# Redesigning a nanobody against an archaeal hemerythrin-like protein, step by step

The target is a hemerythrin-like domain-containing protein from Archaea: MSLVELTEEQKQEHRVIEEALNILDRISGRLENDRNVDPEIIRKTLDFLRTFADKCHHGKEQDLLFAALEIKGMSRKESPIGLLVREHEIARNYIQNMERALKDYKMGDETADKDIVQNACMYIELLRQHIDKEDDLLYPMAEKNLSNTEKKEILDAYDRFESEIIGEGVHERYHQMIEDLKTRIE

The starting binder is a nanobody, numbered sequentially along its chain: QVQLQESGGGLVQAGGSLRLSCAASGNSISNYITGWYRQAPGKEREFVAGILAVGITLYADSVKGRFTISRDNAKNTVYLQMNSLKPEDTAVYYCAVGEDGTSFDFDDDSYWGQGTQVTVSS

Predicted starting complex, target first:
């Protein structure tokens, strides 16, 4: 009997998010040394992080995956869920800080690049550890604690959530945008 | 803070049916995770059925196919229809909500109703 793989889609999204973290790291390095990065590259990277990673990916986790585990008895105090939710909030704040700094950077503010770099470094470190905890700890717990029927219902809800939050076909456009950004920041 | 009141419990013969109600007041439950849990004497409280804010229903394996959870947002009420009842379904049934859609803490009594007794005789 074949098991429904609930978390495979989320793991694949992690691989794309990791590519965006690599792009952000390259942006940060250039700002430290060159100080002249096309603001549109920064804007598109932040748009990916805000929309694909935070609103869609983390939103699906909190509203669907974590909620299902919690209602079945997985305590925030005794499981990784509490920590992961707090990390989503912290990550969101770093994105917001970088978005504000980008506005200043576009206006020529000489300290804005330092704000982008600092928040980028903190975001990258947080997100890489966060992804590892989800891939290696939370997702195996989810696969073990949900029935095949429940997993299928959650997978169907992911599709509806994506349509409502970012729109039809937008996931594929973000994948292409990441590939384009990789070549532009090389 | 949401206030919860369970009702609809009672004594029923095996194979029978009951419908539990959980009336909420204070806040609308339409955006909350809500669920039914039960506790038999000498046992830990266990999950029975739940409904997520987005409408997905979840069931313990022991009740799947026999119990149905539903929500009436206009009445601010969650229901548990229990069919084909068995003696092992005997327990106090509790309704619970997860506040503001962020967390559901089993250890915090402020999230629970008072409970309603269901007794299934053989």
């Amino acid at each position: 009997m074949s098991l429904v793989e609930l978390t495979e889609e989320q793991k694949q999204e992690h691989r794309v998010i990791e590519e965006a973290l690599n792009i952000l790291d390259r942006i940060s390095g250039r700002l430290e040394n060159d100080r002249n990065v096309d603001p549109e590259i920064i804007r598109k990277t932040l748009d990916f992080l805000r929309t694909f990673a935070d609103k869609c990916h983390h939103g699906k986790e909190q509203d669907l995956l974590f909620a299902a585990l919690e209602i079945k008895g997985m305590s925030r105090k005794e499981s990784p869920i509490g920590l992961l939710v707090r990390e989503h909030e912290i990550a969101r704040n770093y994105i917001q800080n970088m978005e504000r700094a980008l506005k200043d950077y576009k206006m020529g503010d000489e300290t804005a690049d330092k704000d982008i770099v600092q928040n980028a470094c903190m975001y990258i470190e947080l997100l890489r550890q966060h992804i590892d905890k989800e891939d290696d700890l939370l997702y195996p717990m989810a696969e073990k604690n949900l029935s095949n029927t429940e997993k299928k219902e959650i997978l169907d809800a992911y599709d509806r959530f994506e349509s409502e939050i970012i729109g039809e076909g937008v996931h594929e456009r973000y994948h292409q945008m990441i590939e384009d950004l990789k070549t532009r920041i090389e | 803070q949401v206030q919860l009141q369970e009702s609809g419990g009672g004594l029923v013969q095996a194979g029978g049916s009951l419908r539990l109600s959980c009336a909420a007041s204070g806040n609308s439950i339409s955006n909350y995770i809500t669920g039914w849990y039960r506790q038999a004497p000498g046992k830990e409280r266990e999950f029975v059925a739940g409904i997520l804010a987005v409408g997905i229903t979840l069931y313990a394996d022991s009740v799947k196919g026999r119990f149905t959870i539903s929500r009436d947002n206009a009445k601010n009420t969650v229901y548990l229809q229990m069919n084909s009842l068995k003696p092992e379904d005997t327990a106090v049934y509790y309704c619970a909500v997860g506040e503001d859609g962020t967390s559901f803490d089993f250890d915090d009594d402020s999230y629970w109703g008072q409970g309603t007794q269901v007794t299934v005789s053989s």

The structures and the changes in binding described here were all computed by a prediction model; none was measured in the lab.

## 1. S103K

The first substitution was in CDR3, where the binder's S103 rested against R76 of the target. S103K replaced this small polar side chain with a long, positively charged one.

The change was predicted to be harmless, ranking about level with the start, which remained the best design so far. In the model, K103 made only marginal contact with R76. Both side chains are positively charged, so they probably have little reason to pair.

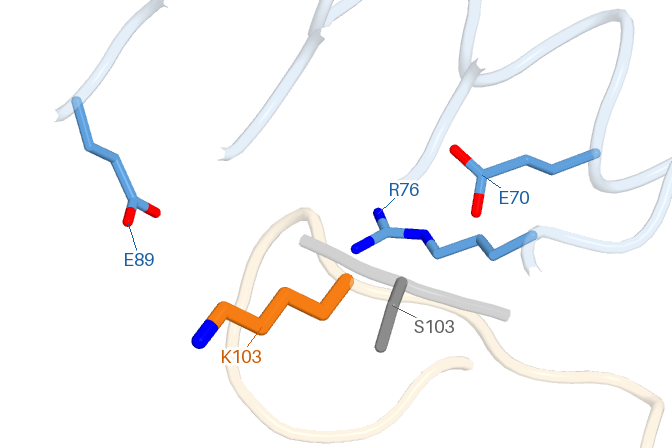
Close-up of S103K, with the old side chain in gray, the new one in orange and target residues E70, R76 and E89 in blue. These views use one predicted model apiece and draw its polar contacts as dashes; a bond that most other predictions lack is treated as absent in the text.

## 2. T102S

The neighboring CDR3 residue, T102, had no steady contact with the target. T102S kept the hydroxyl group and removed a methyl group.

The predicted effect was again neutral, and the starting design stayed in place. S102 had no steady contact either. A small change to a side chain that wasn't touching the target would be expected to matter little.

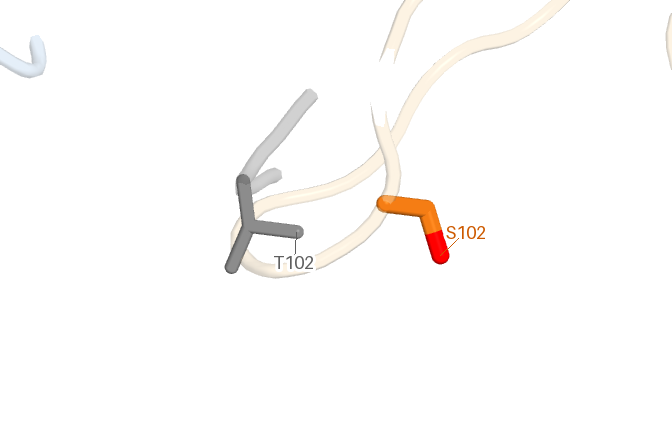
Close-up of T102S, with the old side chain in gray and the new one in orange; no target residue is close enough to be drawn.

## 3. A53I

Next came CDR2. The binder's A53 had no steady contact with the target, and A53I gave it a much larger, greasy side chain.

This variant was predicted to bind better than the start, so I53 was carried forward. The contacts don't explain the gain, since I53 had no steady partner on the target in this model.

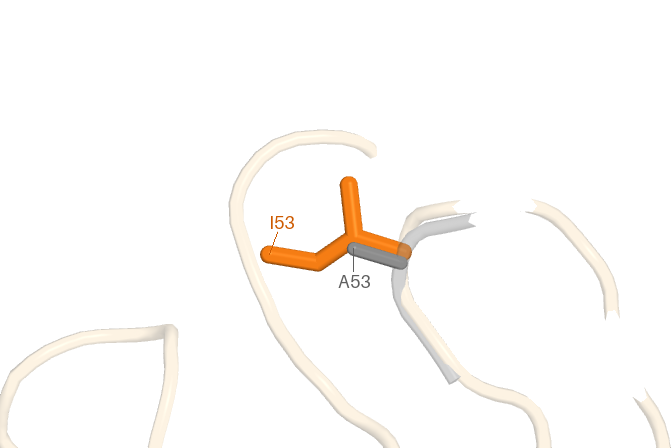
Close-up of A53I, with the old side chain in gray and the new one in orange; no target residue is close enough to be drawn.

## 4. G35N and Y59F

Two substitutions were made together on the design carrying I53. G35, in CDR1, lay at the edge of contact with the target's I71. Y59, in CDR2, made a hydrogen bond to E150 of the target through its backbone. G35N added a polar side chain where there had been none, while Y59F removed a hydroxyl group.

The pair was predicted to be very harmful, and the best design so far was unchanged. The model could no longer place the binder with confidence, so there are no new contacts to interpret. One possible reason is that N35 crowds a spot that had suited glycine, but the pair was never separated.

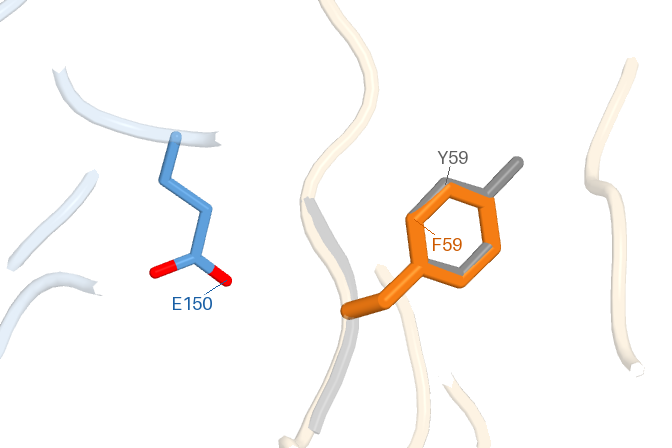
Close-up of Y59F, with the variant laid onto the earlier design's pose, the old side chain in gray, the new one in orange and target residue E150 in blue.

## 5. V54F

In CDR2, the binder's V54 sat against L64 of the target. V54F swapped a small greasy side chain for a large aromatic one.

By the score, the result was neither superior nor inferior, so V54 stayed in the best design so far. The contacts, however, moved considerably. F54 left L64 and reached A157, R160 and F161 of the target, while I53 now settled against D63 and L64. The backbone hydrogen bond from Y59 to E150 disappeared, which may have offset the new packing.

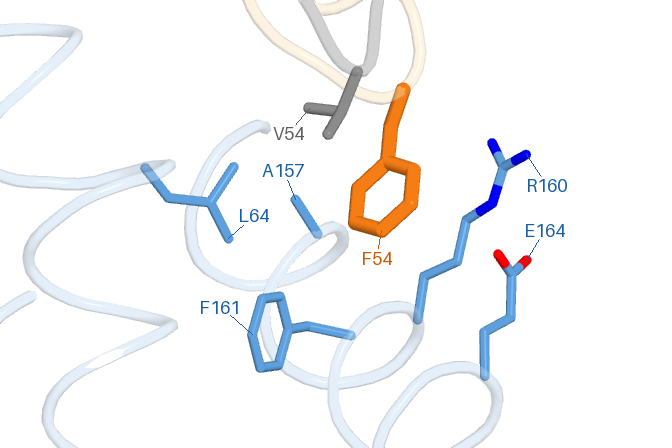
Close-up of V54F, with the old side chain in gray, the new one in orange and target residues L64, A157, R160, F161 and E164 in blue.

## 6. V54F and I56V

V54F was then tried again, this time with a second CDR2 substitution. The binder's I56 packed against E153 of the target, and I56V trimmed it slightly while keeping it greasy.

Together they were predicted to be helpful, and both were carried forward. F54 reached the same three target residues as before, and V56 kept its contact with E153. The backbone of T57 gained a hydrogen bond to E153, though K64 lost one to S147. Since V54F alone had been neutral, the gain appeared only once I56V joined it; perhaps the smaller valine leaves more room beside the bulky F54. I56V was not tested alone.

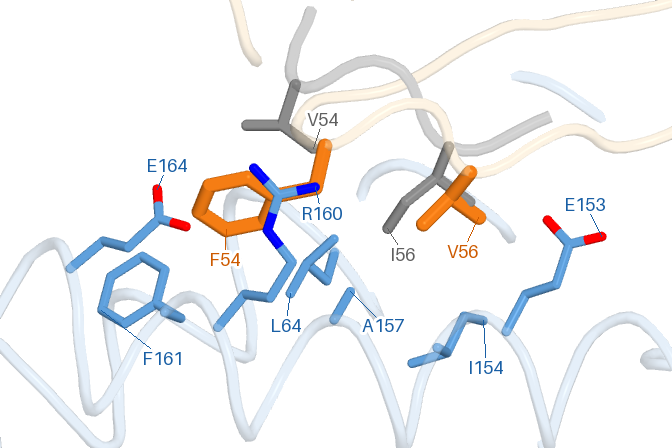
Close-up of V54F and I56V, with the old side chains in gray, the new ones in orange and target residues L64, E153, I154, A157, R160, F161 and E164 in blue.

## 7. I51D and F54L

The binder's I51, in CDR2, just grazed I71 of the target, while F54 packed on A157, R160 and F161. I51D introduced a negative charge, and F54L replaced the aromatic ring with a smaller greasy side chain.

This pair was predicted to bind worse, and neither substitution was kept. D51 still only grazed I71. L54 held on to F161 but lost A157, and its link to R160 became a backbone hydrogen bond. A charge beside greasy I71 and a smaller side chain at 54 are both plausible causes, and the step can't tell them apart.

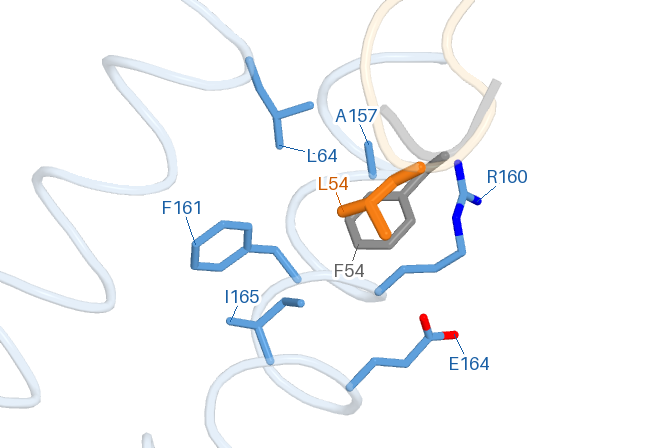
Close-up of F54L, with the old side chain in gray, the new one in orange and target residues L64, A157, R160, F161, E164 and I165 in blue.

## 8. D100Y, F104K and D108E

Three substitutions now fell in CDR3. The binder's D100 and D108 had no steady target contacts, and F104 only brushed E70 and R76. D100Y exchanged a charge for an aromatic ring, F104K exchanged a ring for a positive charge, and D108E lengthened an acidic side chain.

The predicted effect was positive, and all three joined the best design so far. Y100 packed on D63 of the target, the backbone of K104 formed a hydrogen bond to R76, and E108 formed a salt bridge with K77. The backbones of G101 and S103 gained hydrogen bonds to D63 and R76. The opposite charges of E108 and K77 make a natural pair, but the gain belongs to the set as a whole.

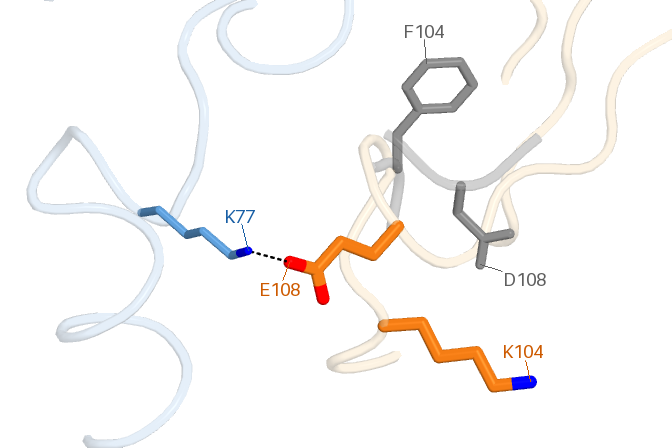
Close-up of F104K and D108E, with the old side chains in gray, the new ones in orange and target residue K77 in blue.

## 9. I53L, V56T and F106M

The next three substitutions touched both loops. In the binder, I53 packed on L64, V56 on E153 and I154, and F106 on I71. I53L kept the size and greasiness, V56T brought in a polar hydroxyl, and F106M replaced a ring with a flexible chain.

The combination was predicted to bind far worse, and the best design so far stood. L53 kept L64 and added F161, but T56 lost I154, and M106 moved from I71 to E70. The salt bridge from E108 to K77 also vanished. Polar threonine is probably a poorer partner for greasy I154, though the other two changes may share the blame.

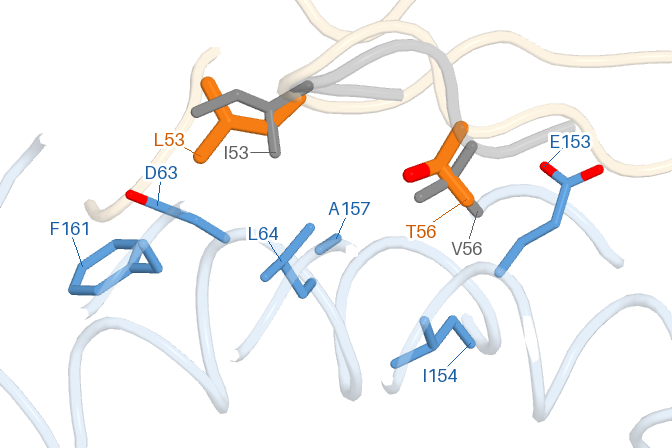
Close-up of I53L and V56T, with the old side chains in gray, the new ones in orange and target residues D63, L64, E153, I154, A157 and F161 in blue.

## 10. S28T and G98I

Neither residue here had a steady contact with the target: S28 is in CDR1 and G98 is at the start of CDR3. S28T added a methyl group, and G98I put a bulky greasy side chain in place of none.

The pair was superior by the score, and both substitutions were carried forward. T28 and I98 had no steady target contacts either, so the interface offers no explanation, and the two were not tested separately.

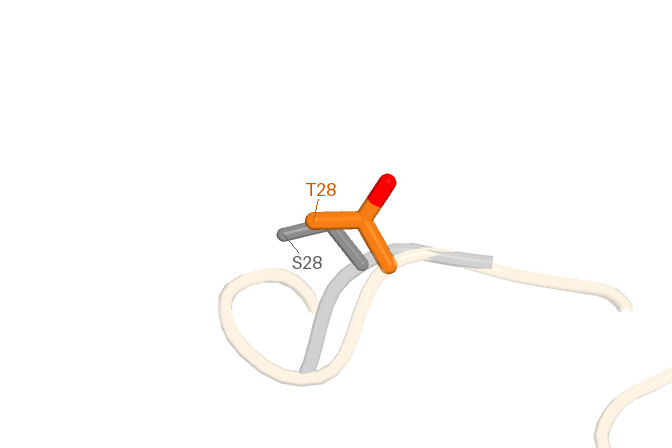
Close-up of S28T, with the old side chain in gray and the new one in orange; no target residue is close enough to be drawn.

## 11. G50I and T57L

In CDR2, the binder's G50 skimmed I71 of the target. T57 held E153 twice, with one hydrogen bond from its backbone and another from its side chain. G50I added greasy bulk, and T57L removed the hydroxyl.

The predicted effect was strongly negative, and neither substitution was kept. I50 did pack on I71, but Y37 lost its hydrogen bond to the backbone of that same residue, and Y59 lost its own to E150. L57 kept only the backbone bond to E153, as expected of a side chain that cannot form hydrogen bonds.

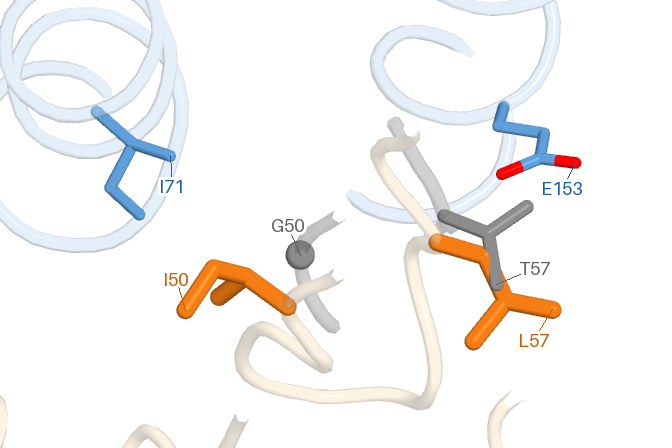
Close-up of G50I and T57L, with the old side chains in gray, the new ones in orange and target residues I71 and E153 in blue.

## 12. I33V, F54L and V56T

The binder's I33, in CDR1, grazed A67 and I71 of the target. F54 packed on A157, R160, F161 and I165, and V56 on E153 and I154. I33V and F54L made greasy side chains smaller, while V56T made one polar.

This set was predicted to be far worse, leaving the best design so far as it was. The whole binder shifted in the model. L54 lost A157, T56 swapped its former partners for A157, and T57 lost both hydrogen bonds to E153. Weaker greasy packing is a reasonable suspect, but no single substitution can be blamed.

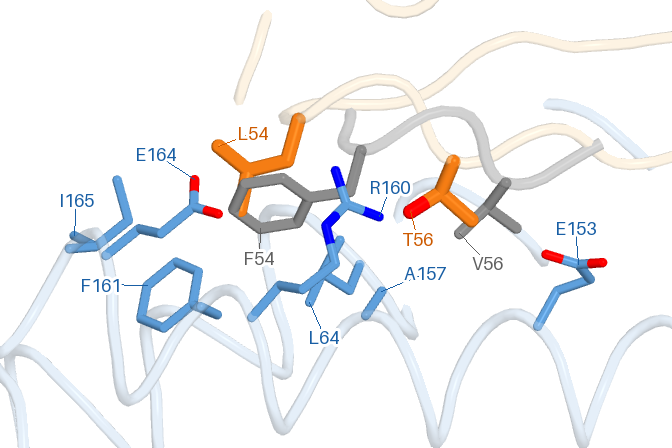
Close-up of F54L and V56T, with the old side chains in gray, the new ones in orange and target residues L64, E153, A157, R160, F161, E164 and I165 in blue.

## 13. I53A, F54T and V56F

Three neighbors in CDR2 changed at once. I53, on L64 of the target, became a small alanine. F54, on A157, R160, F161 and I165, became a polar threonine. V56, on E153 and I154, became a large phenylalanine.

The trio was predicted to be severely harmful and was dropped. The binder shifted again. A53 touched nothing steadily, T54 moved to D63, and F56 spread over L64, E153, I154 and A157. K64 gained a salt bridge with E153, but T57 lost both of its bonds there. Moving the aromatic ring from 54 to 56 apparently did not make up for its loss at 54.

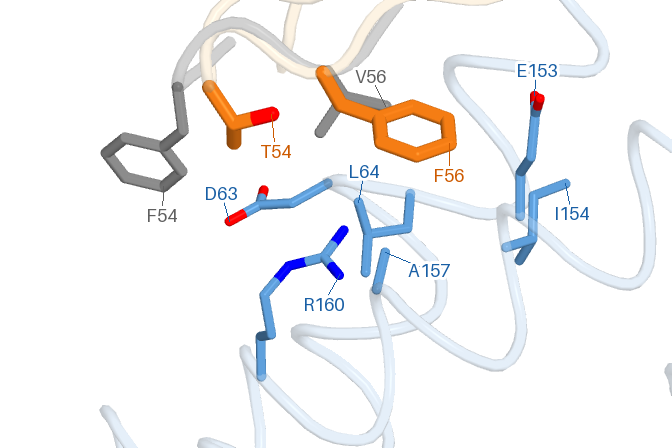
Close-up of F54T and V56F, with the old side chains in gray, the new ones in orange and target residues D63, L64, E153, I154, A157 and R160 in blue.

## 14. V56Y

This step tested position 56 alone. The binder's V56 still packed on E153 and I154 of the target, and V56Y gave it a large aromatic side chain with a hydroxyl.

The variant ranked far below the best design so far, which kept V56. Y56 touched more of the target, namely E153, D156, A157 and R160, yet T57 lost both hydrogen bonds to E153 and Y59 lost its bond to E150. Tyrosine is probably too large here to leave those neighbors in place.

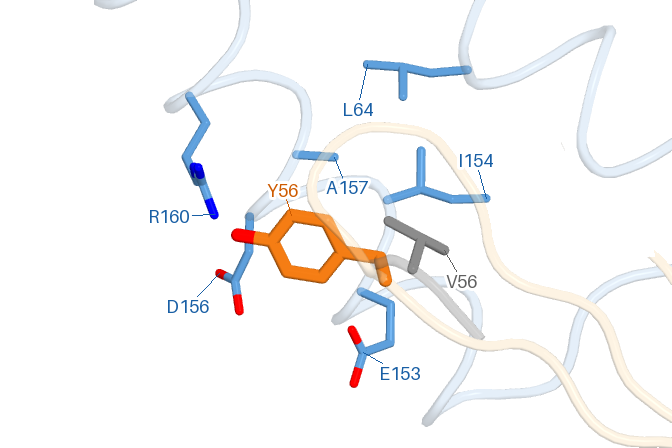
Close-up of V56Y, with the old side chain in gray, the new one in orange and target residues L64, E153, I154, D156, A157 and R160 in blue.

## 15. T57F and G101R

The last step paired CDR2 with CDR3. The binder's T57 made its two hydrogen bonds to E153, and the backbone of G101 made one to D63 of the target. T57F brought in a large ring without a hydroxyl, and G101R a long, positively charged side chain.

The pair was predicted to bind much worse and was not adopted. F57 kept only its backbone bond, and R101 barely met D63 despite the opposite charges. S103 also lost its hydrogen bond to E89. Phenylalanine cannot replace the side-chain bond of T57, which may be part of the cause.

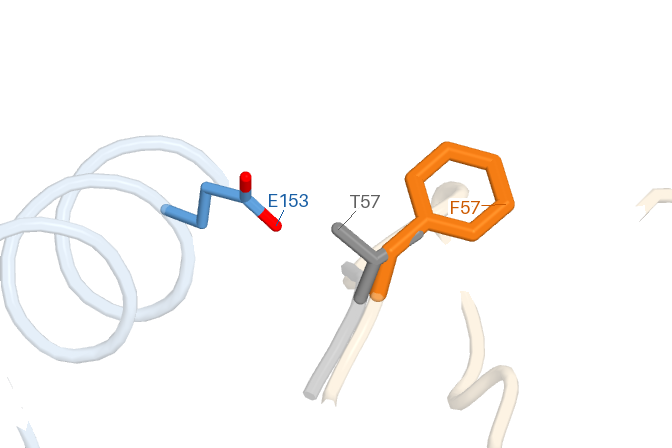
Close-up of T57F, with the old side chain in gray, the new one in orange and target residue E153 in blue.

The best design overall was therefore the one from step 10, predicted to bind far better than the start. It carries S28T, A53I, V54F, I56V, G98I, D100Y, F104K and D108E: QVQLQESGGGLVQAGGSLRLSCAASGNTISNYITGWYRQAPGKEREFVAGILIFGVTLYADSVKGRFTISRDNAKNTVYLQMNSLKPEDTAVYYCAVIEYGTSKDFDEDSYWGQGTQVTVSS

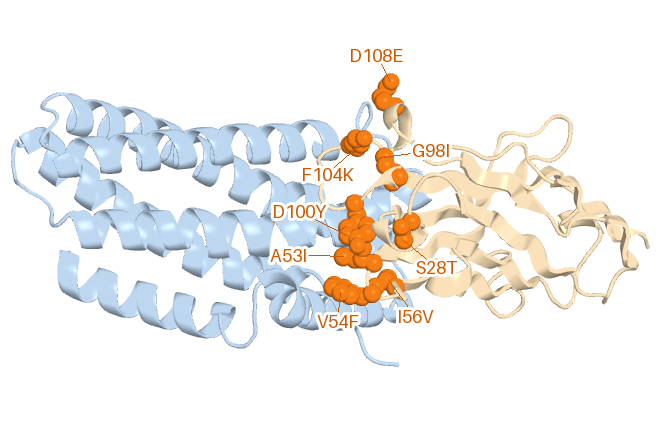
The whole final complex, with the target in pale blue, the binder in pale orange and the side chains that differ from the start as orange spheres.

## What this target wants from a binder

The predictions favor a CDR2 that sets greasy side chains among the target's helices. Position 53 favors isoleucine, the clearest single gain. Position 54 favors phenylalanine, which spans A157, R160, F161 and I165, though its benefit showed only alongside I56V. Leucine and threonine at 54 appeared only in losing combinations.

Position 56 favors a small, greasy valine. Tyrosine failed there by itself, while threonine and phenylalanine failed in company. Position 57 favors threonine, whose side chain and backbone both bond to E153; leucine and phenylalanine each lost the side-chain bond, always beside another change.

In CDR3, the predictions favor Y100 near D63, K104 near R76 and E108 opposite K77, as a set. G101 is best left alone, since its backbone meets D63 and arginine there was part of a losing pair. Positions 102 and 103 tolerated modest changes in the starting design.

The predictions advise against bulk at 56, and against giving up the hydroxyl at 57. They also urge caution about adding side chains at glycines 35 and 50, or a charge at 51, though none of these was tested alone. Finally, extra contacts are no guarantee: Y56 touched more of the target than V56, and was still predicted to bind far worse.